# Editing a nanobody against a bacterial PatA-like domain

The target was a bacterial PatA-like N-terminal domain-containing protein.

Target sequence: MNMARSGKISSGMSGELIYINPVELFQLINSGGKSGKVDLIFHDGHATILFKEGEIIHASFADLKGKEALFALLSKRKGSFTYNTELAKKYEDLPVLGGFMGLLMEGLQRLDEEQGK

Starting nanobody, numbered sequentially along the chain: QVQLVESGGGLVQAGGSLRLSCAASGRTFSTYNMGWFRQAQGKEREFVATISSSNGSTYYTNSVKGRFTISRDDATNTVYLQMNSLKPEDTAIYYCAAFRLLLLPGRSPKRYVDYWGQGTQVTVSS

The two are predicted to dock like this:
Amino acid sequence: MNMARSGKISSGMSGELIYINPVELFQLINSGGKSGKVDLIFHDGHATILFKEGEIIHASFADLKGKEALFALLSKRKGSFTYNTELAKKYEDLPVLGGFMGLLMEGLQRLDEEQGK
Amino acid sequence: QVQLVESGGGLVQAGGSLRLSCAASGRTFSTYNMGWFRQAQGKEREFVATISSSNGSTYYTNSVKGRFTISRDDATNTVYLQMNSLKPEDTAIYYCAAFRLLLLPGRSPKRYVDYWGQGTQVTVSS
Repeated sequence: MNMARSGKISSGMSGELIYINPVELFQLINSGGKSGKVDLIFHDGHATILFKEGEIIHASFADLKGKEALFALLSKRKGSFTYNTELAKKYEDLPVLGGFMGLLMEGLQRLDEEQGK
Repeated sequence: QVQLVESGGGLVQAGGSLRLSCAASGRTFSTYNMGWFRQAQGKEREFVATISSSNGSTYYTNSVKGRFTISRDDATNTVYLQMNSLKPEDTAIYYCAAFRLLLLPGRSPKRYVDYWGQGTQVTVSS
């Protein structure tokens, strides 16, 4: 049972991306089947990722949206994050961007190709 | 350890359909995410589709979305790729792939596929 006090306790976590990078963080949320909002703060912008039951239903980073925003985050290693497990009702009907493992596989393949140049 | 064997490739006319099968041997098939990659002559192997072991969610590369469907049957240790509305550009060797969650902190992303099949040729004539 989660502790039920006044309803003010946020369920989530925060930290520095040097200790848990975006690839690892997103995999943990996916593997746990978790929902919620991840806000990531970088020197060059702010990103927001929404999860529903482990699947990504929204991604934004600066001017990028969707899977292109997600792919831009996979190489980030410096910054901070806040993960809140509450997902506002207005987002519950958003479609998934695609199956999480496939999105991750494509994004990491693109990163490999860029680094191999 | 897992062995993967593809079948169902062949020669087909443009606009036609094929169904690829990938039979897996090994005790832990149900714990693997499964996928298909393809390699056209003179090109690098490219991602085509995946299906998750945890919840069956799927993902397709843009060029095949709406035409190809991946599915899995854990009871028979088989993954399928139904390919409809085939185009000459789909001509390639198709490889079955098995992979698990990537939990390696800060490691290279190159090593996501744990097992590859030997491949099956698909040729689409115009």

All structures and binding changes were computed predictions, not laboratory measurements.

## S57K

After S57K, the binder was predicted to bind more tightly, and the edit was kept. In its CDR2 loop, Ser57 had hydrogen-bonded to target Glu55, whereas lysine lay against that residue. Placing a positive charge near the acid may have helped, outweighing a lost contact between binder Pro109 and target Leu108.

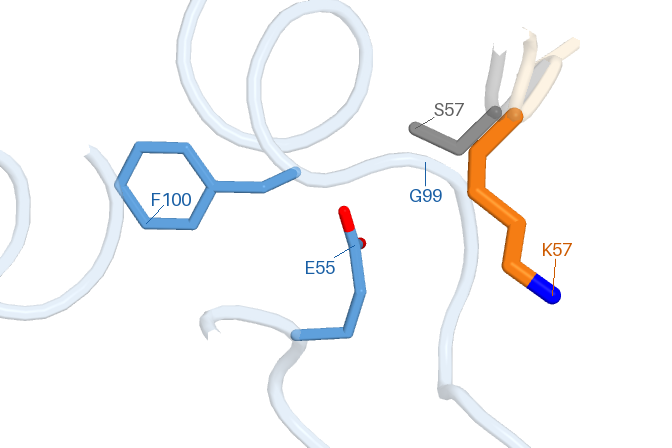
S57K beside target Glu55, Gly99 and Phe100, with the old side chain gray, the new one orange and target residues blue. The close-ups each come from a single predicted structure, whose polar contacts are dashed; the discussion ignores those that don't recur across predictions.

## L102G/Y112L

The L102G/Y112L candidate was predicted to bind far worse than the best design so far, and it had no reliable pose. In CDR3, Leu102 had only grazed target Gln27, but Tyr112 had covered the target's helical Met105 and Leu108. Losing the aromatic ring or loosening the loop with glycine could have been responsible.

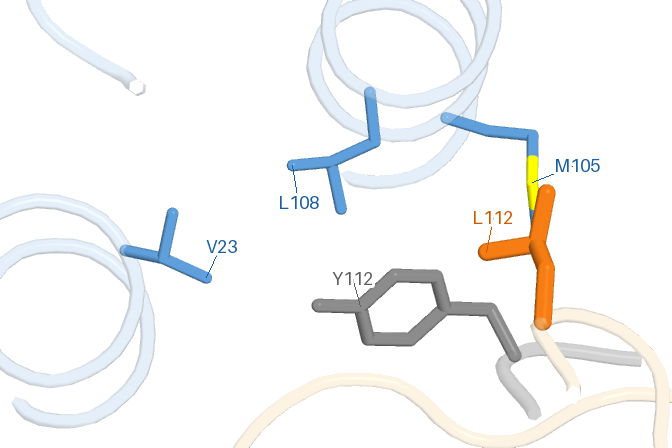
Y112L overlaid on the earlier pose, with target Val23, Met105 and Leu108.

## L103V/K110H

With L103V/K110H, binding was expected to fall sharply. Binder Leu103 had rested against target Glu24 and Gln27, while Lys110 had brushed target Asp112. The model could not place this candidate confidently, so shorter reach at 103 and lost charge at 110 remained only possible causes.

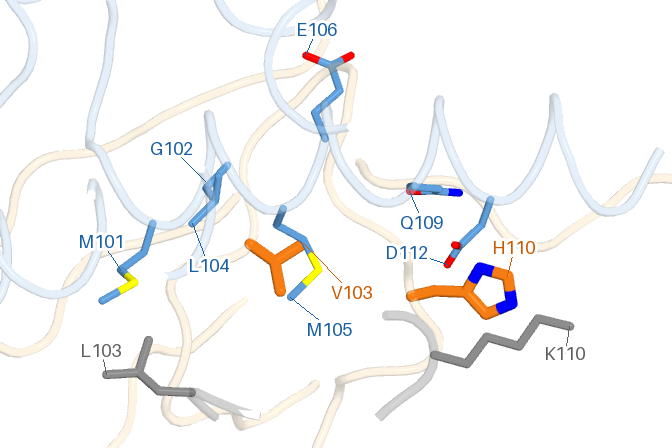
L103V/K110H overlaid on the earlier pose, with target residues including Met101, Met105 and Asp112.

## N33D/K57P

According to the prediction, N33D/K57P bound far better, and both edits were carried forward. Binder Pro57 touched target Val96 and Gly99 as well as Glu55, while Asp33 in CDR1 had less contact with target Met101 than asparagine had. Binder Pro109 regained target Leu108 and Tyr112 reached target Leu104, although binder Asn55 and Thr61 lost hydrogen bonds.

Proline's compact, rigid ring plausibly suited the target loop, but its contribution could not be separated from that of Asp33.

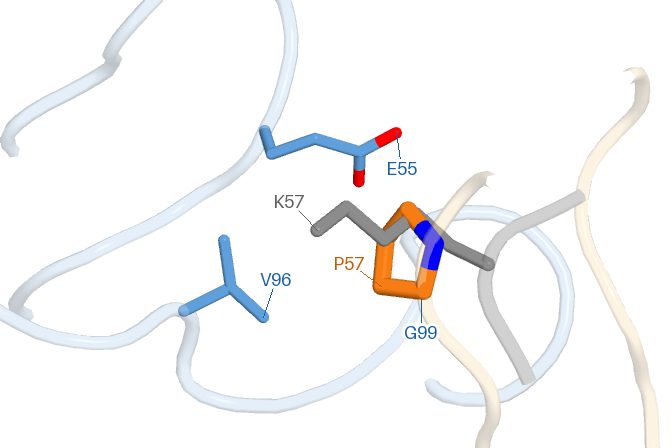
K57P with target Glu55, Val96 and Gly99.

## P57G/R100Y

P57G/R100Y came next, and modelled binding dropped steeply. Glycine gave up the proline's contacts with target Glu55, Val96 and Gly99, and binder position 100 made no stable contact as either residue. Removing the ring was the more visible explanation, and a new hydrogen bond from binder Arg107 to target Gln115 did not compensate.

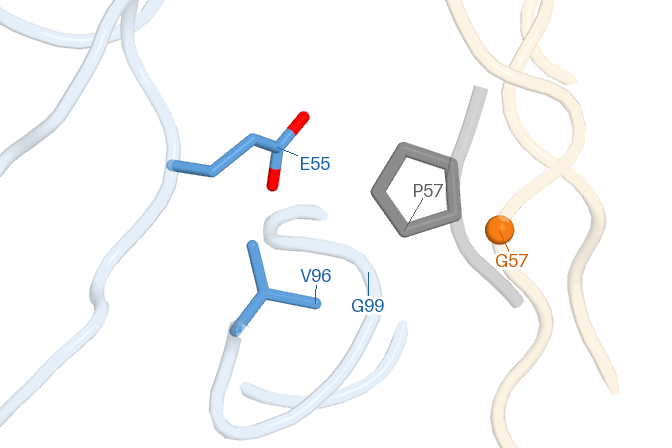
P57G with target Glu55, Val96 and Gly99.

## P109V

After P109V, the binder was predicted to bind more loosely. Valine kept this CDR3 position's contacts with target Leu108 and Gln109 and added Met105. Contacts alone therefore did not explain the loss. Proline restricts the backbone and may have held the loop in a useful shape.

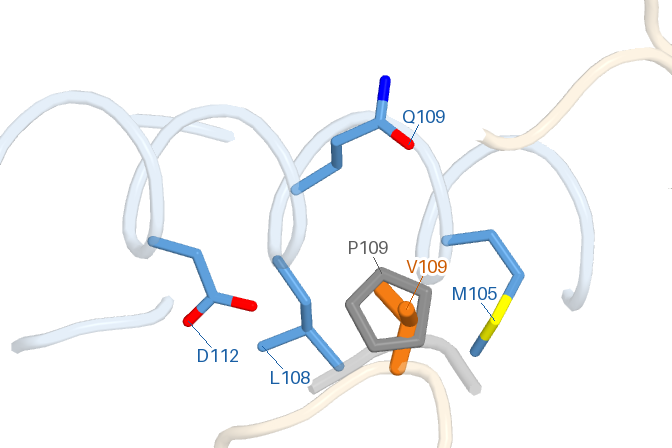
P109V with target Met105, Leu108, Gln109 and Asp112.

## P105A/Y112M

The P105A/Y112M candidate was computed to bind much worse. Binder Ala105 stayed against target Glu24 and added a backbone hydrogen bond to it. Binder Met112 still reached target Leu104 and Met105 but lost Leu108. A flexible chain may have covered this hydrophobic patch less well than tyrosine's broad ring, though removing the proline could also have mattered.

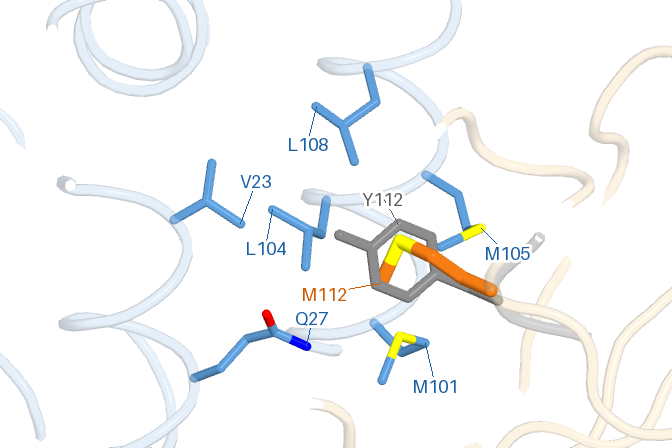
Y112M with target residues including Leu104, Met105 and Leu108.

## S108M

With S108M, binding was expected to decrease greatly. Like serine, methionine only skimmed target Asp112. Elsewhere, binder Leu103 lost target Gln27 and Tyr112 lost target Leu104, while Asp33 and Leu102 gained contact with target Met101, and Leu102 also with Leu104. The larger side chain seemed to have disturbed CDR3 without gaining a foothold itself.

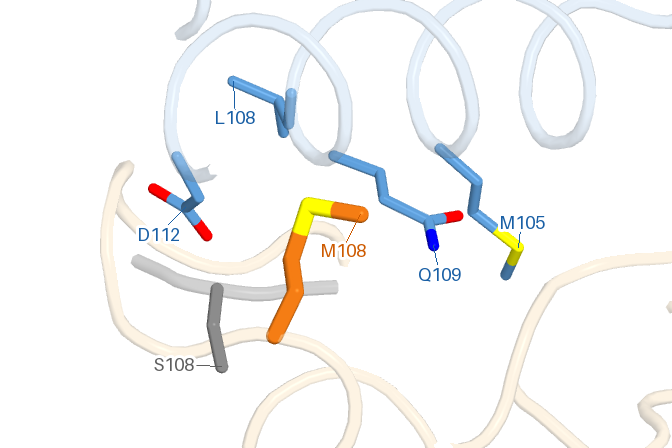
S108M with target Met105, Leu108, Gln109 and Asp112.

## S108Q/V113I

The prediction had S108Q/V113I binding worse than the best design so far. Binder Gln108 hydrogen-bonded to target Arg77, and Ile113 made a backbone hydrogen bond to target Asp112, where valine had made no lasting contact. These bonds belonged to a different pose, so they were not simple additions to the existing interface.

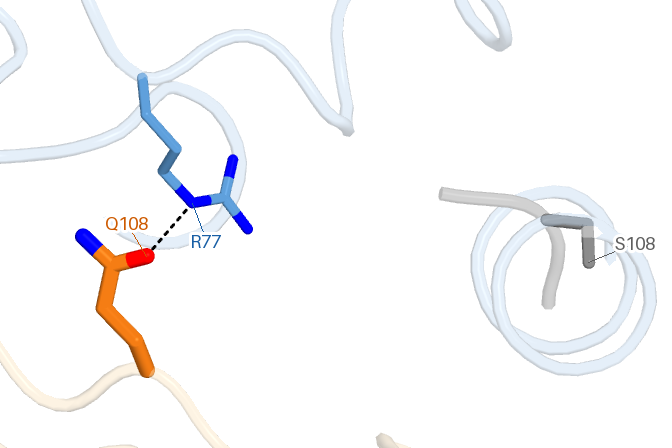
S108Q with target Arg77, the old binder overlaid on the new pose.

## P57N/G106D

When P57N/G106D was tried, modelled binding fell. Binder Asn57 only brushed target Glu55, Val96 and Gly99, and position 106 remained without steady contact. Binder Asn55 recovered its hydrogen bond to target Glu55, but Tyr112 lost target Leu104. Polar asparagine may have fitted less snugly than proline, or aspartate may have constrained CDR3.

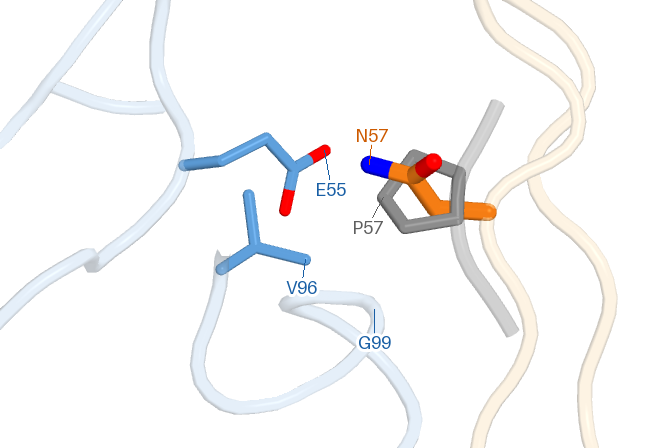
P57N with target Glu55, Val96 and Gly99.

## S52I/P105S

After S52I/P105S, the binder was predicted to bind far more loosely, and no dependable pose emerged. Binder Ser52 had sat at the fringe of target Glu55 and Gly99, and Pro105 against target Glu24. Isoleucine might have crowded CDR2, or serine might have made CDR3 too flexible.

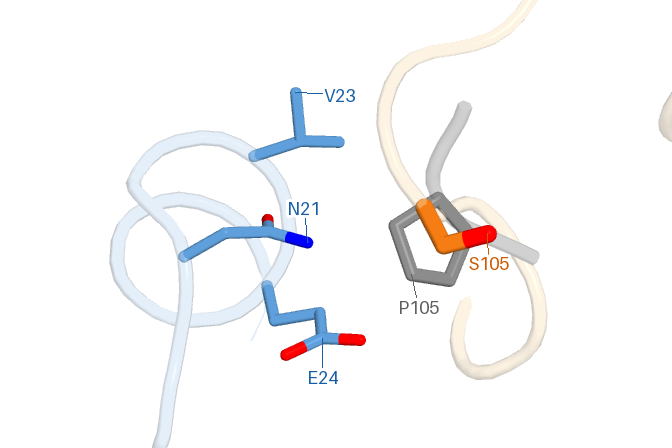
P105S with target Asn21, Val23 and Glu24.

## L103N/P105L

The L103N/P105L candidate was computed to bind far worse. The edited positions lost their respective contacts with target Gln27 and Glu24. Binder Leu102 bonded to Gln27 through its backbone and, with Asp33, met target Met101, but binder Phe47, Thr50 and Pro109 all lost contacts along the target helix spanning Gly102 to Leu108. The disruption thus appeared to spread beyond CDR3.

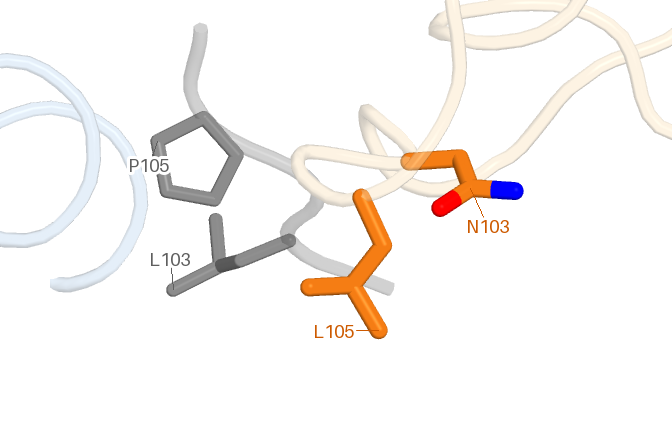
L103N/P105L, with the old binder overlaid on the new pose and no target residue close enough to draw.

## P57R/P109V

With P57R/P109V, binding was expected to decrease. Binder Arg57 contacted target Glu55 and Val96 but not Gly99, and Val109 again added target Met105. Binder Asn55 regained its hydrogen bond to target Glu55, while Asn62 lost its bond to target Lys67. P109V alone had already lowered predicted binding, so arginine's own effect was unclear.

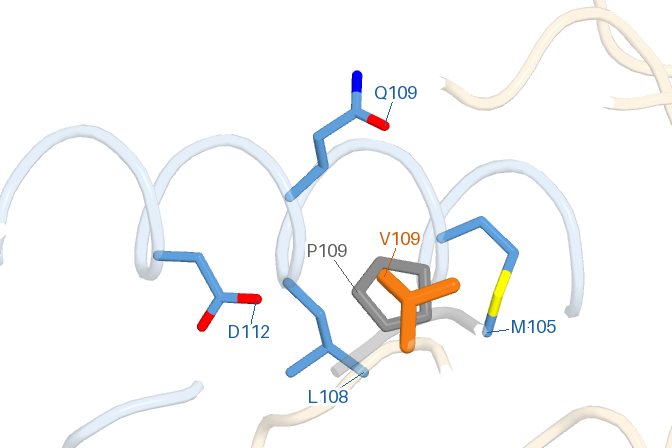
P109V with target Met105, Leu108, Gln109 and Asp112.

## L103Y/P109T

According to the prediction, L103Y/P109T bound far worse. Binder Tyr103 reached target Val23 and Leu108 and made a backbone hydrogen bond to Gln27. Binder Thr109 kept Leu108 and hydrogen-bonded to target Asp112, but left Gln109, and binder Tyr112 lost target Leu104. As with P109V, new contacts may have been poor compensation for proline's rigidity.

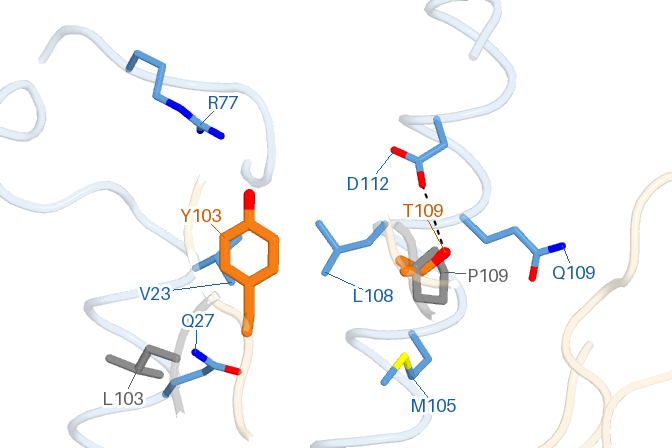
L103Y/P109T with target residues including Val23, Gln27, Leu108 and Asp112.

## L104I/G106S

When L104I/G106S was tried, modelled binding held about steady, and the edits were not kept. Binder Ile104 grazed target Gln27 just as leucine had, and Ser106 gained only a faint contact with target Leu108. These modest changes at the interface's edge were apparently tolerated.

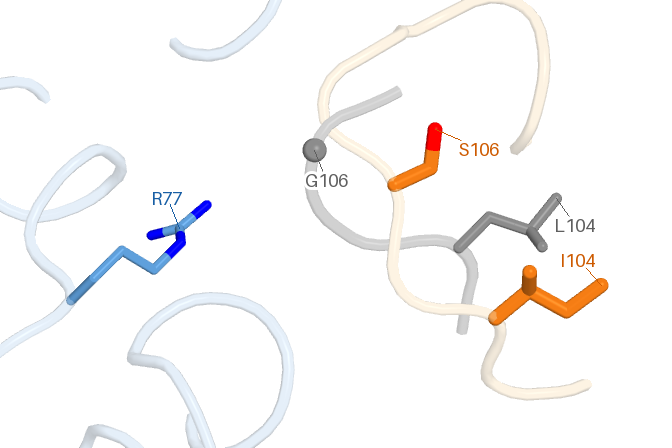
L104I/G106S with target Arg77.

## D33G/S108R

After D33G/S108R, the binder was predicted to bind much more loosely, with no trustworthy pose. Binder Asp33 and Ser108 had only lightly touched target Met101 and Asp112, respectively. Arginine might seem a good partner for that acid, but every candidate enlarging position 108 fared worse. Glycine could also have unsettled CDR1.

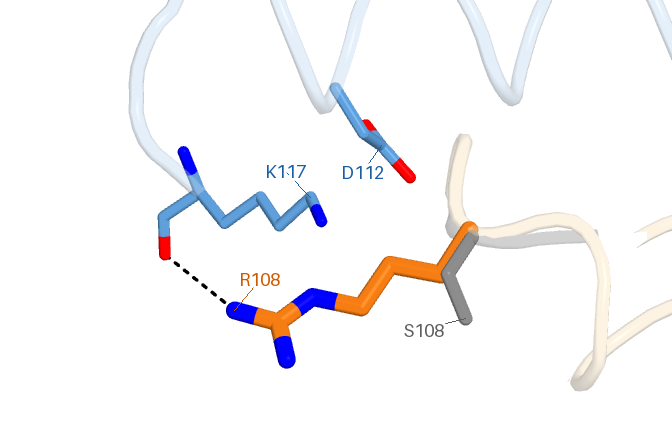
S108R with target Asp112 and Lys117.

## What the predictions favor

The best design overall carried N33D/S57P relative to the start. It was predicted to bind far better than the starting nanobody, with moderate confidence in its interface.

Final sequence: QVQLVESGGGLVQAGGSLRLSCAASGRTFSTYDMGWFRQAQGKEREFVATISSSNGPTYYTNSVKGRFTISRDDATNTVYLQMNSLKPEDTAIYYCAAFRLLLLPGRSPKRYVDYWGQGTQVTVSS

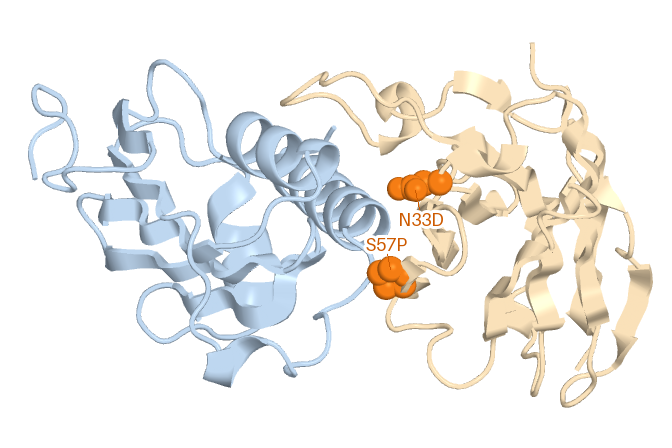
The whole final complex, with the target pale blue, the binder pale orange and side chains that differ from the start as orange spheres.

The predictions favor covering the target's hydrophobic helix face (Met101, Leu104, Met105 and Leu108) with the binder's aromatic Phe47, Phe99 and Tyr112, together with Pro109. Beside this patch, binder Thr50 and Thr58 hydrogen-bond to the backbones of target Gly102 and Gly99. Binder Tyr59 bonds to target Lys67 and Glu106, and Asn62 also to Lys67. Of these binder positions, only 109 and 112 were varied.

They also favor a compact proline at binder position 57, against target Glu55, Val96 and Gly99, in combination with Asp33. In CDR3, they favor a small residue at 108, proline at 109 and, on the evidence of paired edits only, Leu103 and Pro105 against target Gln27 and Glu24. The changes to avoid are replacing these prolines, removing the ring at binder position 112, enlarging Ser108, and adding hydrogen bonds at the expense of the existing fit.